# Mutating a nanobody against a HicB-like antitoxin

Target, a bacterial HicB-like antitoxin domain-containing protein: MRYTVVFSRCRDRGYQAYFPAFPEITVWYPTERQCRTAAPAALAVHLEGLRALGEPVPDDVEVVQSHVSVPV

Starting nanobody (VHH): QVQLVESGGGLVQPRGSLRLSCAASGFTIRYYNVSWYRQAPGKEREMVSTINFDGNPINYSDSVKGRFTISRDNAKNTVYLHMNSLKPEDTAVYYCNAKWYKRNPWGQGTQVTVSS

This is the structural model for those sequences.
């Protein structure tokens, strides 16, 4: 089972893992390596909770990255 | 019933220590991020510390860094705030808040009073 994850630098110089299918997951770690290592376990714990409550597990949400320029 | 109960508050002398407990009942704390907040009389409620579901502390307010430590024990369904080097400024009602998925329970608070 695979889900999309996006890693981004937080304003406090840490890293956040974001799962488009699970926007409610809040995961932060001081380094990118720690964040990348912890993200699978974070998702697994969340899925365990959903299954224990009998809640539906959503399908993956694909992310397409791009850039938008704005006038200054 | 979903409930968080804080305990461990009380009157303590300056430079003393306390351990606050936030015990969950009716649900497992395992999936939750948990925060401690405090509110002194006449002041806004402020965040003190937050711990991730995996036991990694996310944040400490500047006023408590180096003196307070947040921790969790999922087997006891409890989150702790270890408070050292207490100051009169730490006097407040301390609340715990857990958040996961569509759930965001609050405790009723426990009073901490540091004598001057």
């Amino acid at each position: 089972m695979r889900y999309t994850v996006v890693f981004s630098r937080c304003r406090d110089r840490g890293y956040q893992a974001y799962f488009p299918a699970f926007p409610e997951i809040t995961v932060w770690y001081p380094t990118e390596r720690q964040c990348r290592t912890a993200a699978p376990a974070a998702l697994a714990v969340h899925l365990e909770g959903l299954r224990a409550l009998g809640e539906p597990v959503p399908d993956d949400v694909e992310v397409v990255q791009s850039h938008v320029s704005v006038p200054v | 019933q979903v409930q968080l109960v804080e305990s461990g508050g009380g009157l303590v002398q300056p430079r003393g220590s306390l351990r606050l407990s936030c015990a969950a009942s009716g649900f497992t704390i395992r999936y939750y991020n948990v925060s401690w907040y405090r509110q002194a009389p006449g002041k806004e409620r402020e965040m003190v510390s937050t711990i991730n579901f995996d036991g990694n502390p996310i944040n400490y307010s500047d006023s408590v860094k180096g003196r307070f430590t947040i921790s969790r024990d999922n087997a006891k369904n409890t989150v702790y705030l270890h408070m050292n080097s207490l100051k009169p400024e730490d006097t407040a009602v301390y609340y715990c808040n857990a958040k996961w998925y569509k759930r965001n329970p609050w405790g009723q608070g426990t009073q901490v009073t540091v004598s001057s």

The target site combined a helical face, from Ala42 to Leu53, with a strand carrying Val27, Trp28 and Tyr29. Adjoining loops supplied Glu24, Thr26 and Glu55, offering polar partners around a largely nonpolar patch. The nanobody approached with all three binding loops, CDR1, CDR2 and CDR3.

All structures and binding effects here were computed, not observed in experiments. Numbering is sequential along each chain, with no antibody scheme, and residues are the nanobody's unless assigned to the target. Each round mutated the current lead, initially the starting nanobody.

## Round 1

Phe53 to Asp and Asp54 to Ser in CDR2 accompanied Tyr101 to Met in CDR3. Phe53 had covered target Ala42 and Val45, Asp54 had hydrogen-bonded to target Tyr29, and Tyr101 had lain against target Glu24, His46, Leu50 and Glu55.

These mutations probably impaired binding severely. No reliable pose emerged, but a charge facing nonpolar residues and the loss of two aromatic rings were plausible costs.

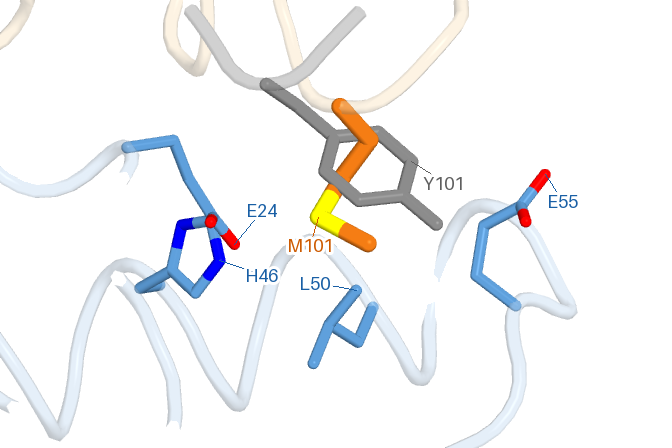
Tyr101 to Met, with the old side chain gray, the new one orange, and target Glu24, His46, Leu50 and Glu55 blue. Each close-up shows one of several predicted models, with close polar atoms joined by dashes; the text goes by what most predictions agree on, which may be fewer bonds.

## Round 2

Arg30 to Leu and Tyr31 to Phe in CDR1 came with Asn56 to Ile in CDR2. Arg30 had formed a salt bridge with target Glu48, Tyr31 had rested on target Val45, Glu48 and Gly49, and Asn56 had met target Tyr29.

In simulations, the variant was predicted to bind less favorably than the current lead. Its placement was uncertain, though stripping polar groups from around target Glu48 may have hurt.

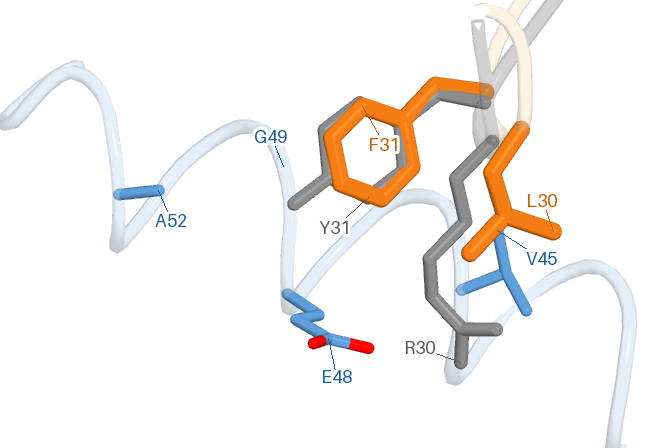
Tyr31 to Phe and Arg30 to Leu near target Val45, Glu48 and Gly49.

## Round 3

The mutations were Tyr31 to Val, Ile58 to Met and Arg103 to Leu. Tyr31 had lain along the target helix and CDR3's Arg103 against target Leu53, while CDR2's Ile58 had no steady contact.

Relative to the current lead, they weakened the predicted association. The complex was poorly defined; valine may have been too short to replace the ring.

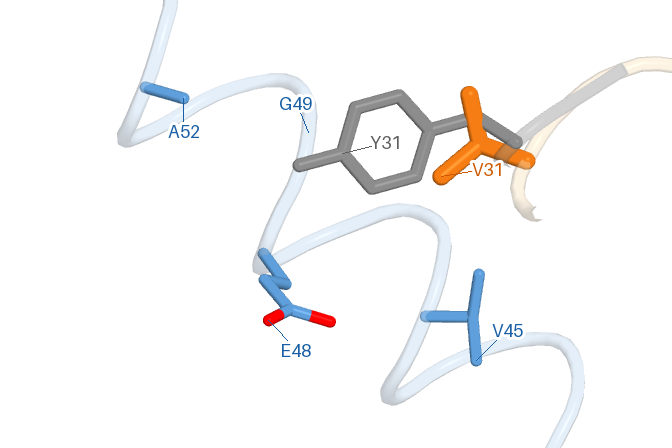
Tyr31 to Val near target Val45, Glu48 and Gly49.

## Round 4

Tyr31 to Glu, Trp100 to Leu and Tyr101 to Arg replaced three interface aromatics. CDR3's Trp100 had hydrogen-bonded to target His46 and covered target Gly49 and Leu53.

Binding probably suffered greatly, and no dependable pose remained. Besides the lost ring surface, Glu31 might have repelled target Glu48.

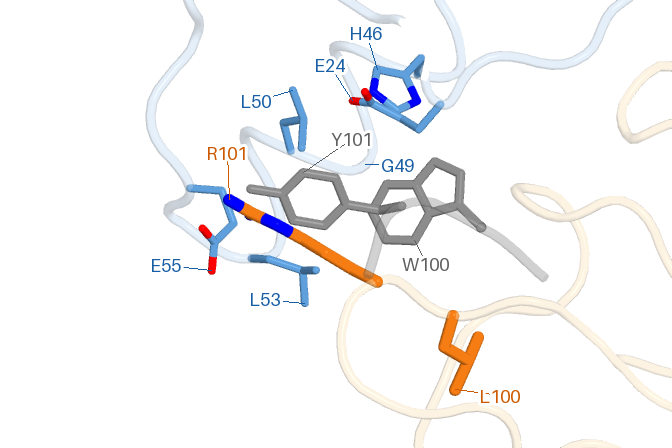
Tyr101 to Arg and Trp100 to Leu, overlaid on the earlier pose near target His46, Leu50 and Glu55.

## Round 5

Thr28 to Pro in CDR1 joined Asn52 to Lys and Asn56 to Gly in CDR2. Thr28 had lacked steady contacts, Asn52 had grazed target Thr26 through Tyr29, and Asn56 had leaned on target Tyr29.

The variant was predicted to bind more favorably and became the current lead. Pro28 reached target Leu53, Lys52 hydrogen-bonded to the target's Thr26 backbone, and the Gly56 backbone bonded to target Tyr29. Tyr31 gained a hydrogen bond to target Glu48, while Asp54 and Tyr101 lost their bonds to target Tyr29 and Glu55. Added nonpolar contact and a closer fit to the strand may both have helped.

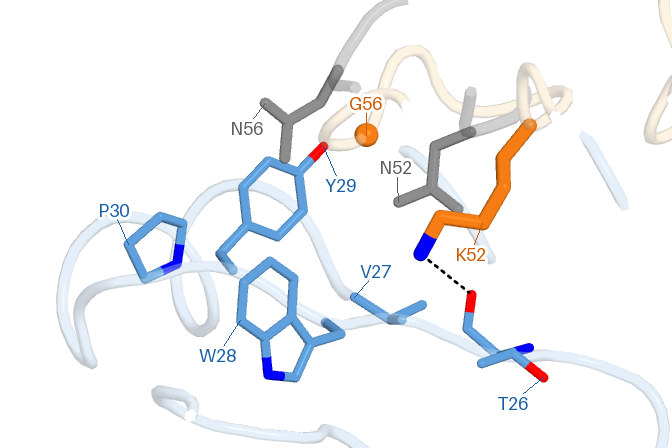
Asn52 to Lys and Asn56 to Gly beside target Thr26 through Pro30.

## Round 6

Phe53 to Lys, Gly56 to Leu and Tyr101 to Arg altered the contacts with target Ala42 and Val45, with target Tyr29, and with target Glu24, Leu50 and Glu55, respectively.

The modelled association weakened. Lys53 hydrogen-bonded to target His46 and Arg101 formed salt bridges with both target glutamates, but Leu56 lacked glycine's backbone bond and Trp100 lost its bond to target His46. Exposed charge pairs, which compete with water, perhaps could not repay the lost aromatic packing.

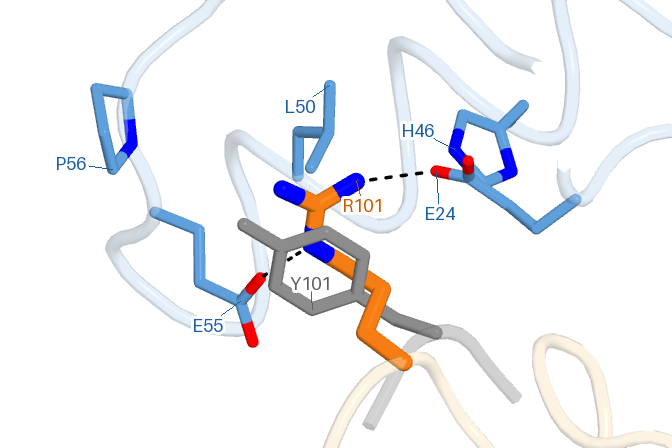
Tyr101 to Arg near target Glu24, Leu50 and Glu55.

## Round 7

This round made Arg30 to Asn, Gly55 to Ile and Arg103 to Ala. The arginines had paired with target Glu48 and Glu55, respectively, and Gly55 had brushed target Tyr29.

The mutations probably impaired binding sharply. The pose was unresolved, but neither arginine's replacement could have kept a salt bridge.

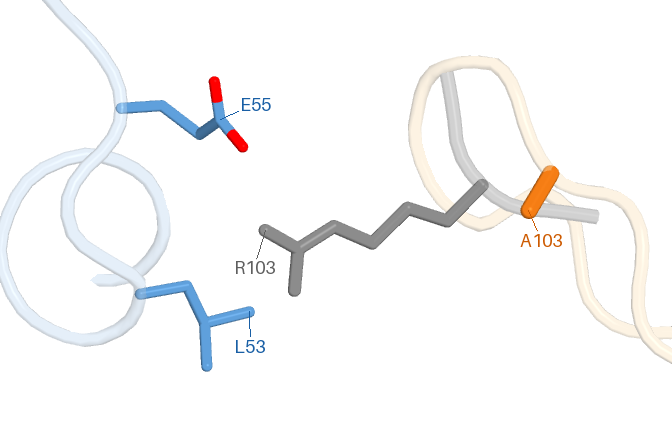
Arg103 to Ala, overlaid on the earlier pose near target Leu53 and Glu55.

## Round 8

Gly55 to Leu and Pro57 to Ala in CDR2 came with Tyr101 to Ser. Gly55 had made little contact, Pro57 had spanned target Trp28, Tyr29 and Pro30, and Tyr101 had covered target Leu50 and nearby glutamates.

In simulations of the complex, the variant's predicted binding was less favorable. Leu55 found target Thr37, Ala38 and Ala41, but Ala57 kept only target Tyr29 and Ser101 scarcely reached the surface. The new patch apparently did not compensate for those losses.

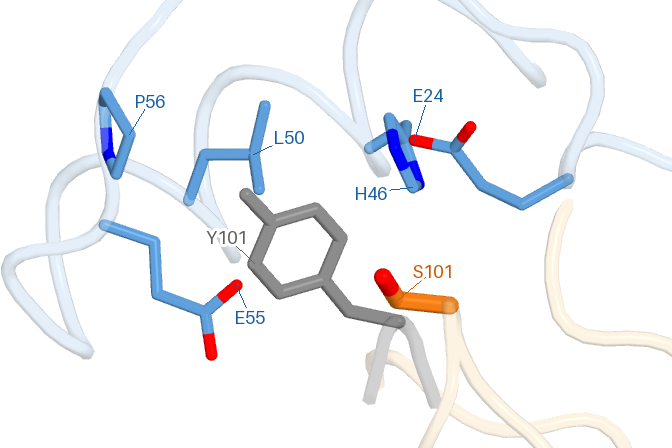
Tyr101 to Ser near target Glu24, Leu50 and Glu55.

## Round 9

Tyr31 to Gln, Pro57 to Ile and Tyr101 to Phe changed all three loops. Tyr31 had hydrogen-bonded to target Glu48, Pro57 had rested on the target strand, and Tyr101 on target Leu50.

The predicted association weakened greatly. With no trustworthy pose, losing Tyr31's flat surface or proline's rigidity remained only possible explanations.

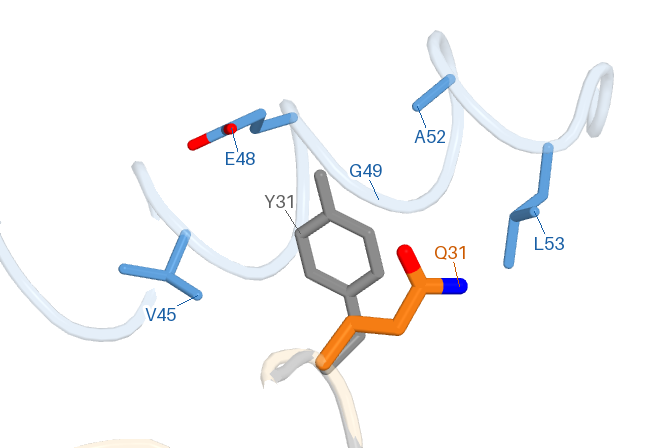
Tyr31 to Gln, overlaid on the earlier pose near target Val45, Glu48 and Gly49.

## Round 10

The mutations were Lys52 to Asn, Asp54 to Ile and Trp100 to Arg. Lys52 had bonded to the target's Thr26 backbone, Asp54 had touched target Ala42, and Trp100 had covered target His46, Gly49, Leu50, Leu53 and Glu55.

They probably impaired binding. Asn52 kept the backbone bond, Ile54 added target Val45, and Arg100 bonded to target His46 and Glu55. However, Arg100 left target Leu50 and Gly56 lost its bond, suggesting that new polar links did not make up for the poorer fit.

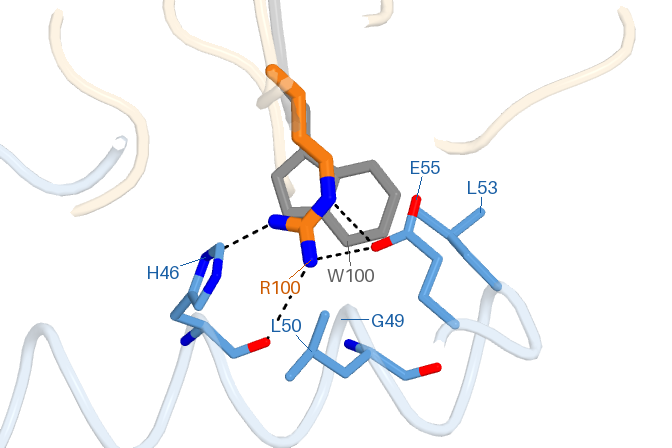
Trp100 to Arg near target His46, Leu50, Leu53 and Glu55.

## Round 11

Pro28 to Thr, Gly56 to Val and Tyr101 to Phe changed residues that had met target Leu53, Tyr29 and Leu50, respectively.

The variant was computed to bind less favorably. Phe101 preserved tyrosine's contacts, whereas Thr28 lost target Leu53, Val56 traded the backbone bond for packing, and Tyr31 lost its hydrogen bond. The cost therefore seemed more likely to lie in CDR1 or CDR2.

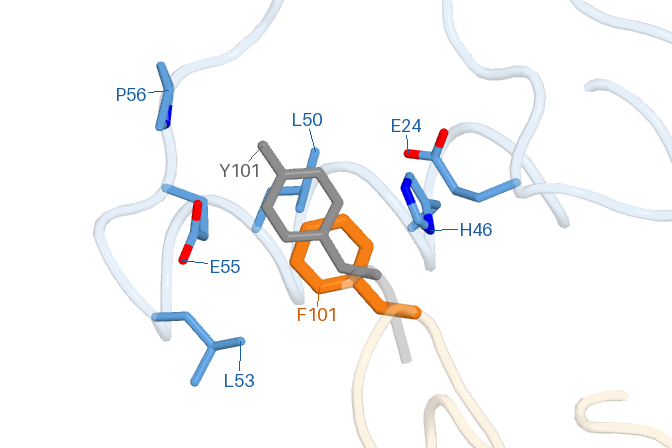
Tyr101 to Phe near target Glu24, His46, Leu50 and Glu55.

## Round 12

Pro28 to Leu, Lys52 to Ile and Phe53 to Leu replaced residues touching target Leu53, the target's Thr26 backbone, and target Ala42 and Val45, respectively.

The computed association became far weaker, with no clear pose. Isoleucine's side chain cannot hydrogen-bond, so the lost link to the target backbone may have contributed.

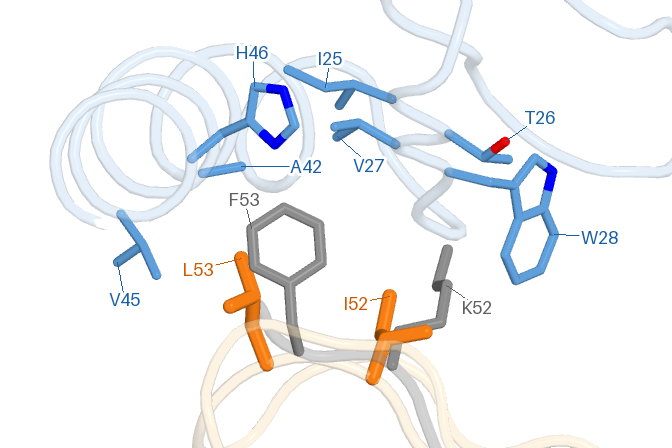
Phe53 to Leu and Lys52 to Ile, overlaid on the earlier pose near target Thr26, Ala42 and Val45.

## Round 13

Tyr31 to Leu and Phe53 to Asn came with Lys102 to Tyr in CDR3. Both original rings had lain on the target helix, while Lys102 had no steady partner.

Binding was probably much impaired. The nanobody could not be placed reliably, perhaps because smaller side chains covered the helix poorly.

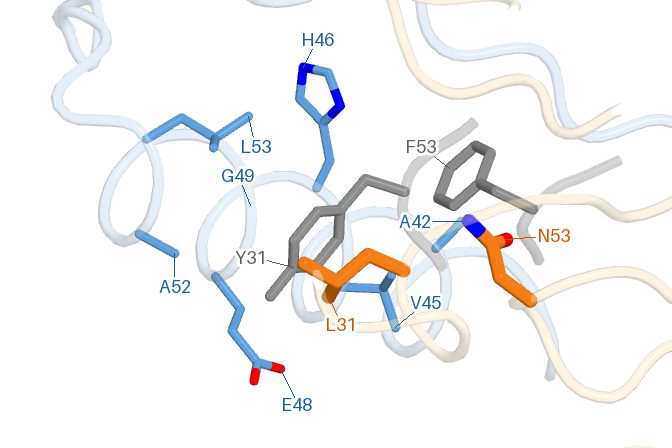
Tyr31 to Leu and Phe53 to Asn near target Ala42, Val45 and Glu48.

## Round 14

Asn33 to Ser in CDR1 joined Lys52 to Asn and Trp100 to Phe. Asn33 had lacked steady contacts, Lys52 had bonded to the target's Thr26 backbone, and Trp100 had covered the helix and bonded to target His46.

In simulations, the variant was predicted to bind far more favorably, and it became the current lead. Phe100 covered target His46, Gly49, Leu50 and Leu53 without the hydrogen bond, Asn52 kept its backbone link, and Ser33 stayed off the target. Asp54 bonded to target Tyr29 and Arg103 to the target's Leu53 backbone, while packing against target Val45 was lost. The smaller ring may have let the loops settle better, though no mutation was isolated.

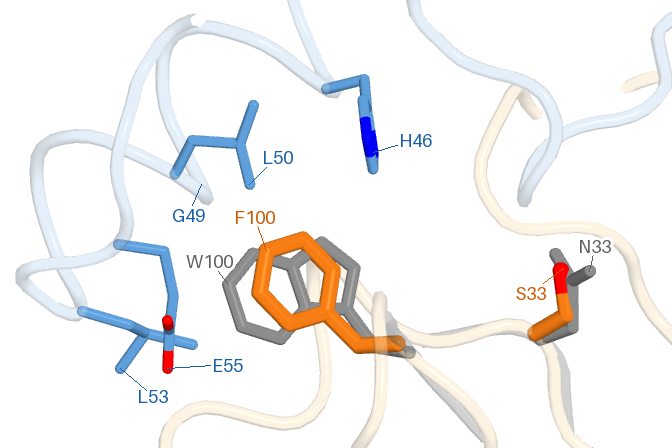
Trp100 to Phe and Asn33 to Ser, with target His46, Gly49, Leu50 and Leu53.

## Round 15

The mutations were Gly56 to Val, Phe100 to Trp and Lys102 to Arg. Gly56 had by now only skimmed target Tyr29, Phe100 had covered the helix, and Lys102 had no steady contact.

They greatly weakened the predicted association. Trp100 regained the bond to target His46 but missed target Leu50, Val56 met target Tyr29, and Arg102 grazed target Glu55. The pose shifted, costing Pro28 its contact and Tyr31 its hydrogen bond, possibly because of the added bulk.

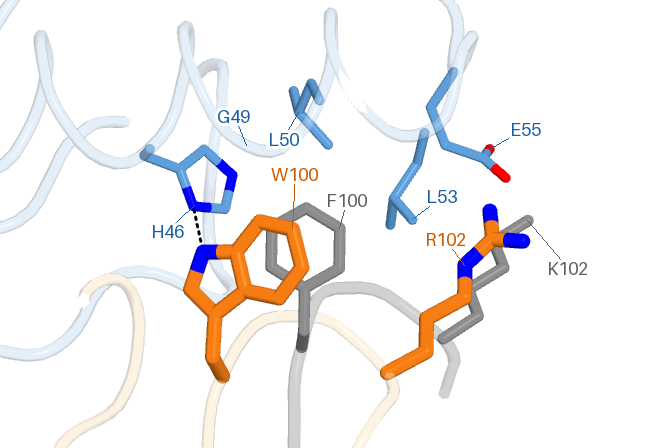
Phe100 to Trp and Lys102 to Arg near target His46, Leu50 and Glu55.

## Round 16

Tyr31 to Phe and Tyr32 to Leu in CDR1 accompanied Gly56 to Asp. Tyr31 had bonded to target Glu48 and covered target Gly49 and Ala52; Tyr32 and Gly56 had lightly touched target Leu53 and Tyr29, respectively.

These mutations probably impaired binding severely. Phe31 stayed on the helix without a hydroxyl for target Glu48, Leu32 and Asp56 offered little contact, and Pro28 and Asn52 lost their links. The hydroxyl may have helped position the nanobody.

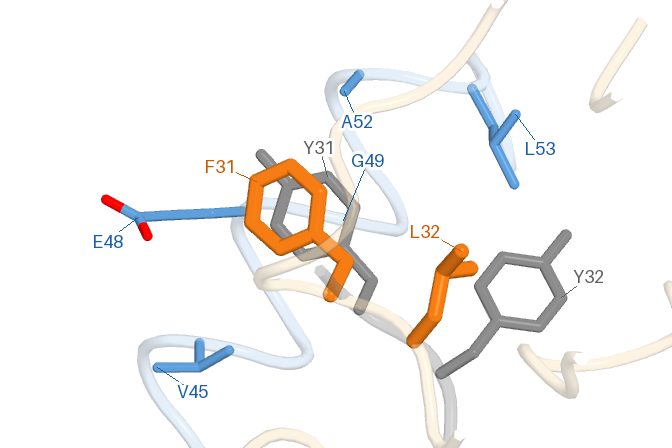
Tyr31 to Phe and Tyr32 to Leu near target Glu48, Ala52 and Leu53.

## Round 17

Tyr31 to Ser, Phe53 to Gly and Tyr101 to Leu replaced rings that had met target Glu48, target Ile25 and Ala42, and target Leu50, respectively.

The variant was predicted to bind far less favorably and had no well-defined pose. Too little surface probably remained against the target.

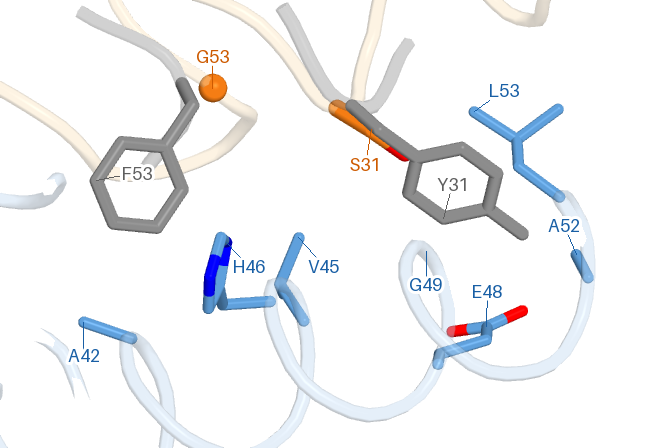
Tyr31 to Ser and Phe53 to Gly, overlaid on the earlier pose near target Ala42, Glu48 and Gly49.

## Round 18

The mutations were Pro28 to Leu, Asn52 to Ala and Tyr101 to Pro. The original residues had engaged target Leu53, the target's Thr26 backbone, and target Glu24, Leu50 and Glu55, respectively.

The modelled association weakened sharply, leaving the pose uncertain. Alanine could not supply the side-chain hydrogen bond, and proline may have distorted CDR3.

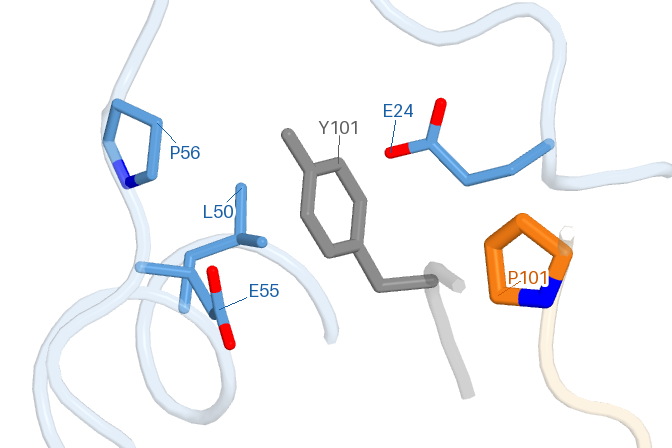
Tyr101 to Pro, overlaid on the earlier pose near target Glu24, Leu50 and Glu55.

## Round 19

Pro28 to Thr, Phe100 to Trp and Tyr101 to Phe changed residues clustered around target Leu50 and Leu53.

They probably impaired binding greatly. Trp100 and Phe101 kept their predecessors' packing, but Thr28 lost target Leu53 and Tyr31 its bond to target Glu48. Round 11, on an earlier lead, had shared two of these mutations with a milder predicted loss, hinting that tryptophan added to the cost.

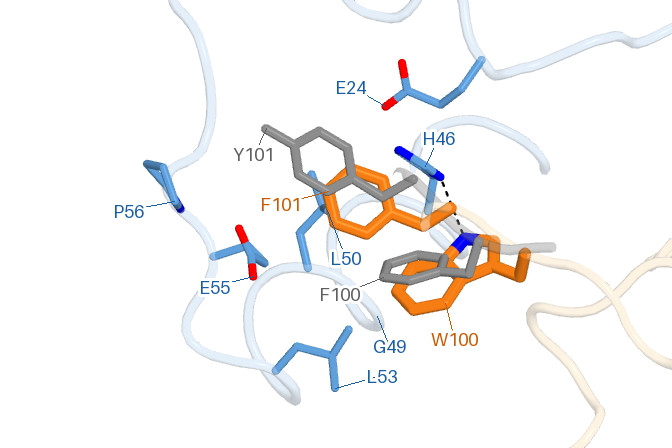
Phe100 to Trp and Tyr101 to Phe near target His46, Leu50, Leu53 and Glu55.

## The final design

The best design came from round 14, with a confidently modelled interface and far better predicted binding than the start. It carried Thr28 to Pro, Asn33 to Ser, Asn56 to Gly and Trp100 to Phe, position 52 having returned to asparagine.

Final sequence: QVQLVESGGGLVQPRGSLRLSCAASGFPIRYYSVSWYRQAPGKEREMVSTINFDGGPINYSDSVKGRFTISRDNAKNTVYLHMNSLKPEDTAVYYCNAKFYKRNPWGQGTQVTVSS

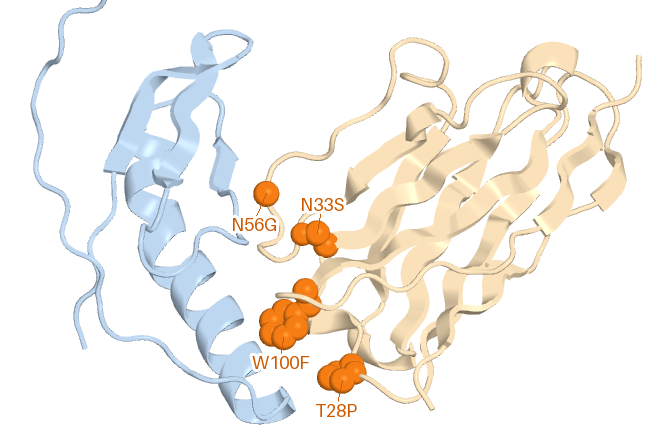
The final complex, with the target pale blue, the nanobody pale orange and side chains that differ from the start as orange spheres.

## What this target wants

Because mutations came in groups, individual preferences remain inferences. The predictions favored aromatic cover for the helix and its surroundings: Tyr31 over target Gly49 and Ala52, Phe53 against target Ile25 and Ala42, Phe100 across target His46, Leu50 and Leu53, and Tyr101 beside target Glu24, Leu50 and Glu55. Compact, rigid Pro28 and Pro57 added contact with target Leu53 and the strand, respectively.

Around this core, they favored Arg30 and the Tyr31 hydroxyl facing target Glu48, Arg103 facing target Glu55, a hydrogen-bonding side chain at 52 for the target's Thr26 backbone, and Asp54 for target Tyr29.

They disfavored variants that swapped the rings for small or charged side chains, removed the arginines, enlarged Gly56 or restored tryptophan at 100. New salt bridges did not rescue predicted binding when aromatic packing was given up.